# Designing a minibinder against a Bacteroidota sigma factor

The target is an RNA polymerase sigma factor from Bacteroidota, or possibly one domain of it. Its site is mostly helical, with hydrophobic side chains among charged ones.

Target sequence: MDEIYIRKVLSGDVESYRYFINTYKDMAFSVALSIVKEEHLAQDVVQDAFIKGYQSLSSFKGRAKFSTWLYRIVVHVAFNSIRHKKLEFVNLDLSDHDQAHHASVLDEIIAGERKEMINDALAILPSRESVALRLFYLEELSLDEIEEIMGWTRANAKVILHRARKNMQIVLGQLIRKSEYYG

Starting binder: MSKEEKEKLEKIIEKLVKWGRERFGDEAHSEDNLEDVGMLAKLLFIENDPDMDNFQDVWEEVKKRLKEQ

The two are predicted to dock like this:
């Protein structure tokens, strides 16, 4: 299906690009949100990523899946967004152990539904760990695909995934204990 | 447990075993690789069985099948 619509768009059928937006917008939003942590920013990232994807569609060579190629654009836009934001706000990332921030997010999560818990947990983790978990476990991508998307070596991908898994286990345990659901 | 609940859990078990074998092959049962399969198991279980009532039984069966290959 993707190949058909790639050819249509490249031949001048601009409206066929709507297929990619409808097919991939929710996935792109989830990946972007894992990085930028705020819904409004994630919406901006998704919009920018689809614009960039349209502008560079002729550069897609078909060596990877279209989704993998699009993920790379989303990730690039998202990390550029948080780098720009850090410069504007003189940032708190240097102190990356913001316990008060985690406590505030946990309070909001307790008020929410249980099936949003995974996304709430991803919001708590550092961006590289959150996106690694999203790509590997939730989108079920291979390590090769994650390396390509993120620009990581195999060794870096394994280290970040190991750390992300351990941190996610801790955060999920905290969220389960904080909810009124203790089974 | 109802027949439908048992079938649902079996589908989760089959998915986890398949995922582990596709990612890790014969080494899927190693301690480090089981940690990865275990993370996916928790994520799937939270979405499918928020009470977590059968998680341990499902997890033990997944580990068993990965070893038996």
């Amino acid at each position: 299906m993707d190949e058909i619509y790639i050819r249509k768009v490249l031949s001048g059928d601009v409206e066929s690009y709507r297929y990619f937006i409808n097919t991939y917008k929710d996935m792109a939003f989830s990946v972007a949100l894992s990085i930028v942590k705020e819904e409004h920013l994630a919406q901006d990232v998704v919009q920018d990523a689809f614009i960039k994807g349209y502008q560079s569609l002729s550069s897609f060579k078909g060596r990877a899946k279209f989704s993998t190629w699009l993920y790379r654009i989303v990730v690039h836009v998202a990390f550029n967004s948080i780098r720009h934001k850090k410069l504007e706000f003189v940032n708190l990332d240097l102190s990356d152990h913001d316990q008060a921030h985690h406590a505030s997010v946990l309070d909001e999560i307790i008020a929410g539904e249980r099936k949003e818990m995974i996304n709430d947990a991803l919001a708590i983790l550092p961006s590289r760990e959150s996106v690694a978990l999203r790509l590997f476990y939730l989108e079920e991508l291979s390590l090769d695909e994650i390396e390509e998307i993120m620009g990581w070596t195999r060794a870096n991908a394994k280290v970040i995934l190991h750390r992300a898994r351990k941190n996610m286990q801790i955060v999920l345990g905290q969220l389960i204990r904080k909810s009124e659901y203790y089974g | 447990m109802s027949k439908e609940e048992k079938e649902k859990l079996e589908k989760i078990i089959e998915k986890l075993v398949k995922w582990g074998r596709e990612r890790f092959g014969d080494e899927a049962h190693s301690e480090d690789n089981l940690e990865d399969v275990g993370m996916l198991a928790k994520l799937l279980f939270i979405e499918n069985d928020p009470d977590m009532d059968n998680f341990q039984d499902v997890w033990e069966e997944v580990k068993k099948r990965l070893k038996e290959q």

The binder has 69 residues, so every residue numbered above 100 belongs to the target. The site offers nonpolar surface at I118, F136, Y137, M168 and L172, positive charge at R114, R165 and K166, and an acidic loop residue, E140. Helix 1 of the starting binder meets the E140 region, while helix 2 runs past R165, Y137 and I118.

All structures and binding outcomes here are computed, and none is measured. Each variant is compared with its parent, the best design so far.

1. True or false: R23K, M39Y and E47M together strengthen binding. Prediction: False; binding gets weaker, and the parent stays. In the parent, R23 hydrogen-bonds to the E140 backbone, M39 lies against Y137, R165, M168 and Q169, and E47 only grazes I118. The variant cannot be placed reliably. A rigid tyrosine may fit poorly where flexible methionine sits, but its effect is not isolated.

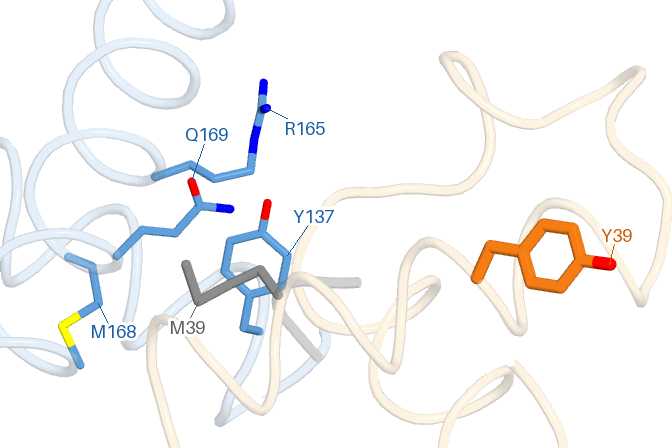
M39Y laid onto the parent's pose, with the old side chain gray, the new one orange and target Y137, R165, M168 and Q169 blue. The close-ups each come from a single predicted structure, whose polar contacts are dashed; the text goes by what most predictions agree on, which may be fewer bonds.

2. True or false: L40F would boost affinity for the target. Prediction: True, affinity goes up. On helix 2, leucine touches Y137, whereas phenylalanine reaches both Y137 and E140. The larger aromatic ring probably covers this patch more fully. Elsewhere, binder D49 gains packing and a salt bridge with R114. L40F is carried forward.

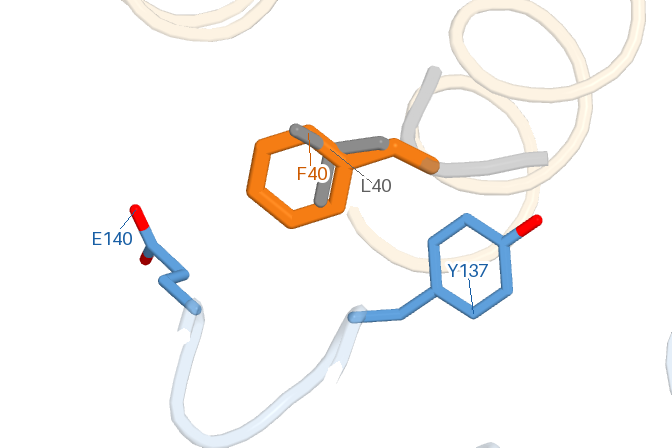
L40F beside target Y137 and E140.

3. Is D36P with F40R likely to strengthen binding? Prediction: No, it probably weakens it greatly. The parent's D36 touches F136, hydrogen-bonds to Y137 and pairs with R165, while F40 covers Y137 and E140. No dependable binding arrangement emerges. Proline may distort helix 2, and arginine puts a charge in place of the aromatic ring, so either could be responsible.

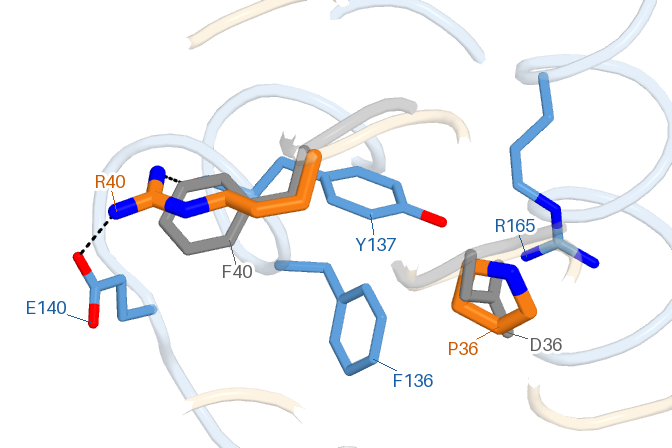
D36P and F40R with target F136, Y137, E140 and R165.

4. Is it true that E22R, K42L and I46L would leave binding unaffected? Prediction: No, binding would drop sharply. Of the original residues, I46 is the most engaged, resting against M117, I118 and L172. K42 just brushes Q169, and E22 has no lasting contact. The variant's position is uncertain, and the contacts do not reveal which mutation does the damage.

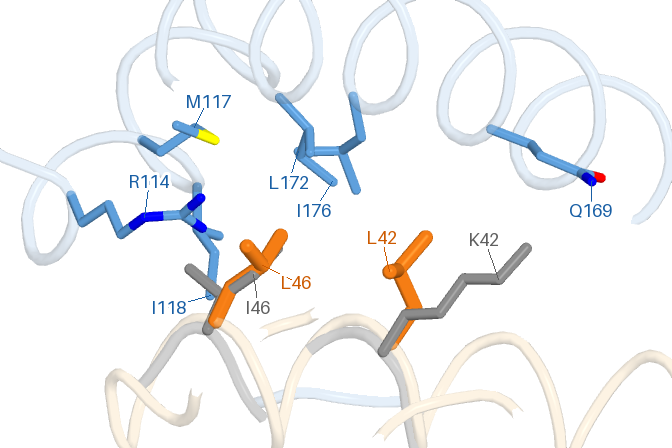
I46L and K42L near target M117, I118, Q169 and L172.

5. Is the M39I, K42E, I46N variant a stronger binder? Prediction: No, it is a much weaker one. M39 and I46 supply much of helix 2's nonpolar contact, from Y137 and M168 to I118 and L172. With no trustworthy model of the new interface, one can only infer that branched isoleucine fits differently or that polar asparagine suits the hydrophobic patch poorly. K42E also reverses a charge near Q169.

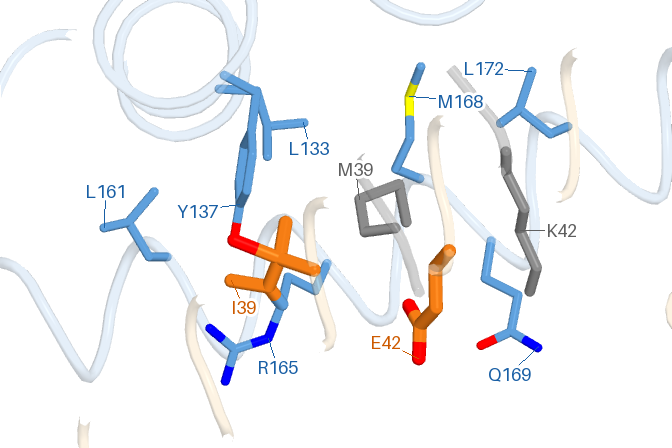
M39I and K42E near target Y137, R165, M168 and Q169.

6. True or false: E22R alone strengthens binding. Prediction: False; binding gets weaker. This helix 1 position goes from having no steady partner to forming a salt bridge with E140, and binder R23 gains contacts with F136, E140 and L141. However, binder E35 stops packing against R165, and D49 loses its hold on R114. Gains around the target loop may come at the expense of the rest of the interface.

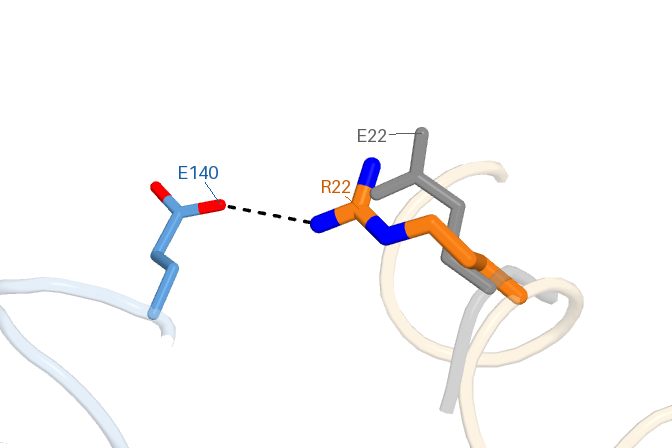
E22R with target E140.

7. True or false: R23N, I46Y and M52Y would boost affinity. Prediction: False; affinity falls steeply. In the parent, R23 bonds to the E140 backbone, I46 meets M117, I118 and L172, and M52 on helix 3 leans on R114. The variant finds no convincing placement. Asparagine may be too short to reach the loop, and the tyrosines may crowd their neighbors.

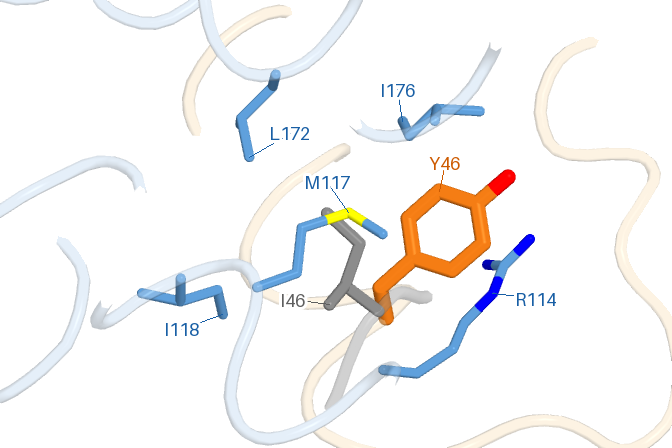
I46Y laid onto the parent's pose, near target M117, I118 and L172.

8. Are R23M, E35Y and I46M likely to strengthen binding? Prediction: No, they probably weaken it severely. Methionine cannot donate R23's hydrogen bond to E140, and tyrosine lacks the charge that pairs E35 with R165. I46M keeps nonpolar character beside I118 but changes shape. Losing the polar links is a plausible cause, although the new contacts are unresolved.

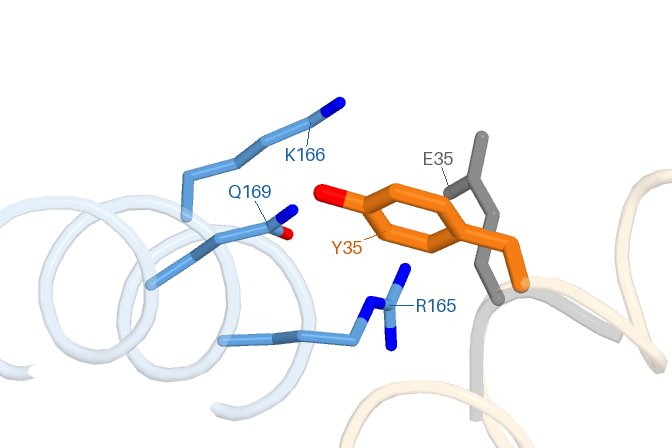
E35Y laid onto the parent's pose, with target R165, K166 and Q169.

9. Is it true that K15T, M39Y and D49T would leave binding unaffected? Prediction: No, binding would drop a long way. The threonines remove the charges behind the K15 salt bridge to E140 and the D49 salt bridge to R114. Tyrosine again replaces methionine beside Y137 and M168, and again the complex is poorly defined. That casts suspicion on M39Y without singling it out.

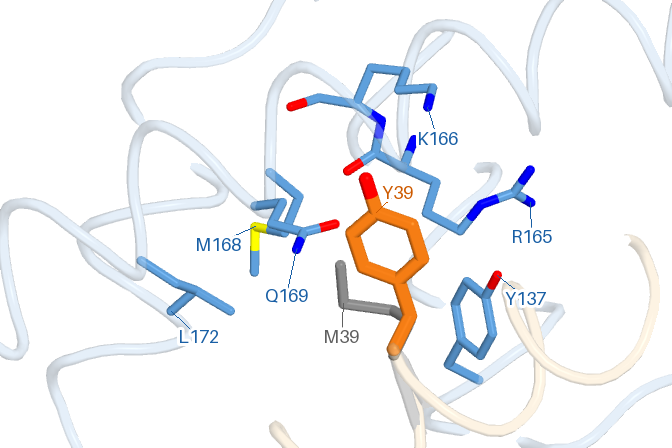
M39Y laid onto the parent's pose, near target Y137, R165, M168 and Q169.

10. Is the D36S, E47I variant a stronger binder? Prediction: No, it is weaker. Serine hydrogen-bonds to R165 where aspartate forms a salt bridge, and it bonds to Y137 through its backbone. Binder E35 also loses R165. Position 47 touches I118 with either side chain, so isoleucine may add too little to offset the changes around R165.

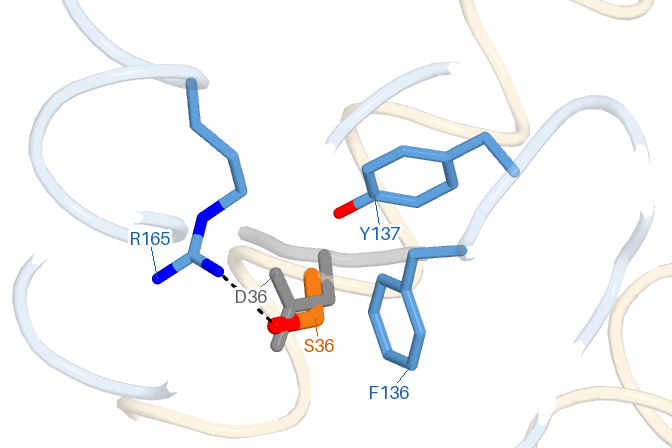
D36S with target F136, Y137 and R165.

11. True or false: D36A, I46L and P50A strengthen binding. Prediction: True, binding improves greatly, and all three are carried forward. A36 rests against R165 and makes a backbone hydrogen bond to Y137. L46 keeps I118 and L172 while trading M117 for R114. In the binder's loop, A50 gains a backbone hydrogen bond to R114, perhaps because removing proline frees the chain. Binder D49 stops packing against R114, and both E35 and residue 36 lose their salt bridges to R165, as with D36S. Those bridges thus appear dispensable here, though no single mutation can take the credit.

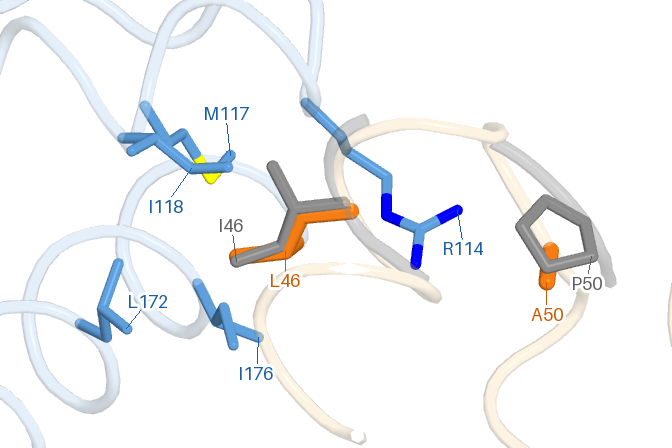
I46L and P50A near target R114, M117, I118 and L172.

12. True or false: L43G, D49K and A50G would boost affinity. Prediction: False; affinity goes far down. Glycine removes the L43 side chain that sits against I118 and Y137, and lysine puts a positive charge where D49 pairs with R114. The glycines may also loosen helix 2 and the loop where A50 bonds to R114. These are inferences, since no clear bound structure emerges.

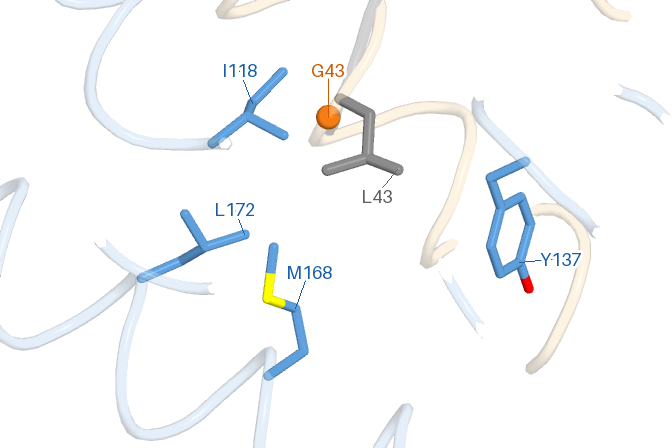
L43G laid onto the parent's pose, with target I118, Y137, M168 and L172.

13. Is K15H with K42R likely to strengthen binding? Prediction: Yes, likely, and both mutations join the parent. On helix 1, histidine replaces lysine's salt bridge to E140 with a hydrogen bond. On helix 2, K42 skims Q169, while R42 has no steady target partner. These contacts do not readily explain the gain.

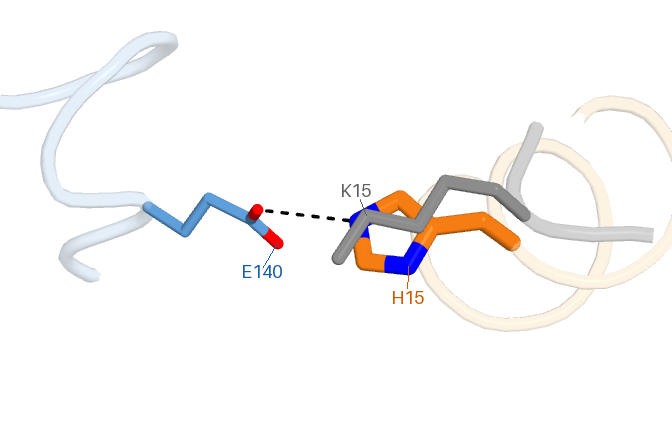
K15H with target E140.

14. Is it true that E22R, M52L and W59M would leave binding unaffected? Prediction: No, binding would drop heavily. E22 and W59 make no lasting target contact, and M52 only grazes R114, yet the variant cannot be placed with confidence. E22R is already unfavorable alone in an earlier parent. Replacing helix 3's large tryptophan might also disturb the binder's own fold.

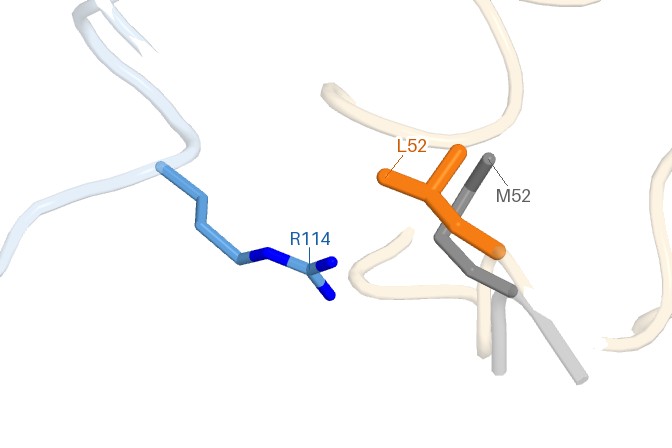
M52L with target R114.

15. Is the E22R, S30L, M52L variant a stronger binder? Prediction: No, it is far weaker. S30 lies in a binder loop with no steady target contact, and the variant's interface is uncertain. W59 is intact this time, which points toward the shared E22R and M52L, although S30L could do harm of its own.

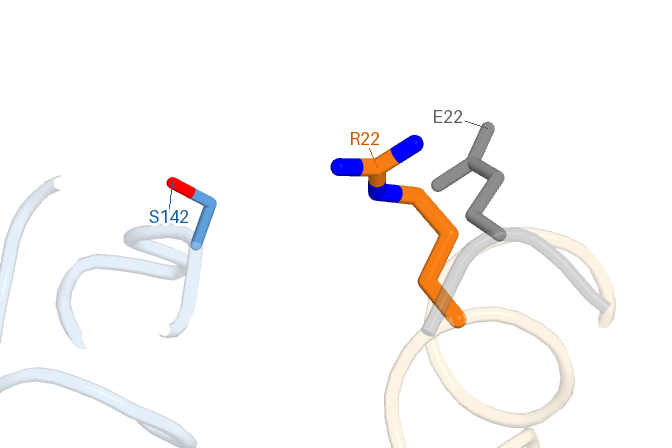
E22R with target S142.

16. True or false: R23V, F40Y and L46N strengthen binding. Prediction: False; binding gets much weaker. Valine cannot make R23's side-chain bond to the E140 backbone, and tyrosine adds a hydroxyl to the ring beside Y137 and E140. Asparagine brings a polar amide to where L46 meets R114, I118 and L172. Any of these could hurt, and there is no reliable structure to distinguish them.

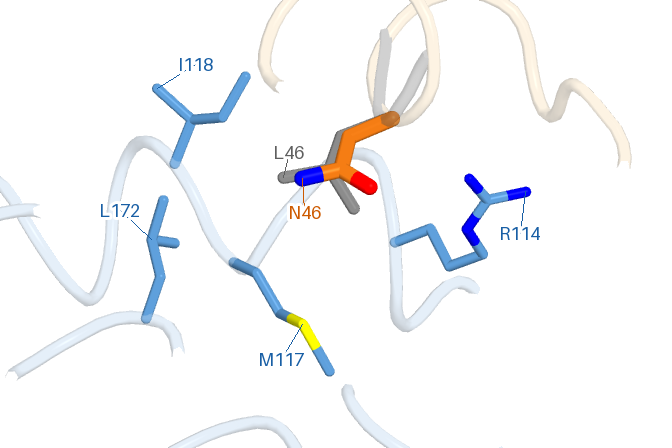
L46N laid onto the parent's pose, with target R114, M117, I118 and L172.

17. True or false: N54Y would boost affinity. Prediction: False; affinity goes down, and the parent stays. Neither asparagine nor tyrosine at this helix 3 position touches the target consistently. The contacts do not explain the loss, which may be an indirect effect on the binder's shape.

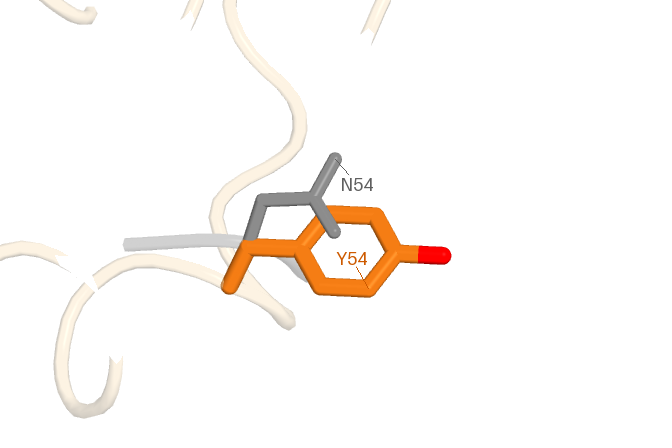
N54Y, with no target residue close enough to be drawn.

The best design overall is variant 13, which carries K15H, D36A, L40F, K42R, I46L and P50A. It is predicted to bind far better than the starting binder, and its interface is modelled with confidence.

Final binder: MSKEEKEKLEKIIEHLVKWGRERFGDEAHSEDNLEAVGMFARLLFLENDADMDNFQDVWEEVKKRLKEQ

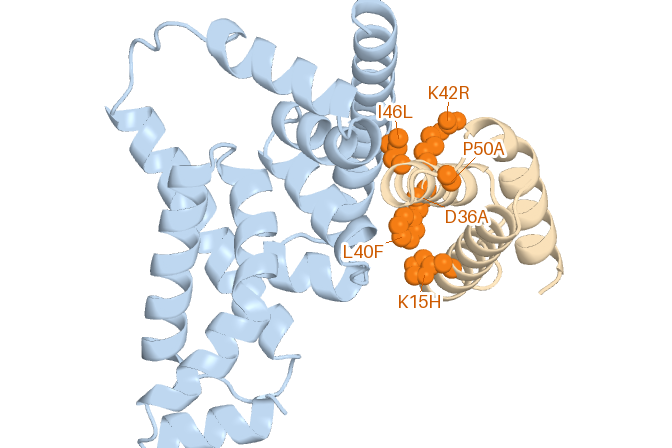
The final complex, with the target pale blue, the binder pale orange and side chains that differ from the start as orange spheres.

The predictions favor a largely nonpolar face on binder helix 2. Flexible M39 lies against Y137, R165, M168 and Q169, aromatic F40 covers Y137 and E140, and aliphatic L43 and L46 meet the I118 patch. Phenylalanine at 40 is the only improvement isolated by a single mutation. A small alanine at 36 is favored in combination with L46 and A50.

Around this face, the favored design has polar partners for the target's charged residues. H15 and R23 hydrogen-bond to E140, with W19 covering F136, Y137 and E140. Acidic E35 pairs with K166, while acidic D49 and the A50 backbone hold R114.

The predictions disfavor E22R and N54Y individually, so neither a new salt bridge nor distance from the target makes a mutation safe. Combinations also fare poorly when they replace R23, M39 or D49, put proline or glycine in helix 2, or place asparagine or tyrosine at 46, though the separate cost of each is unknown.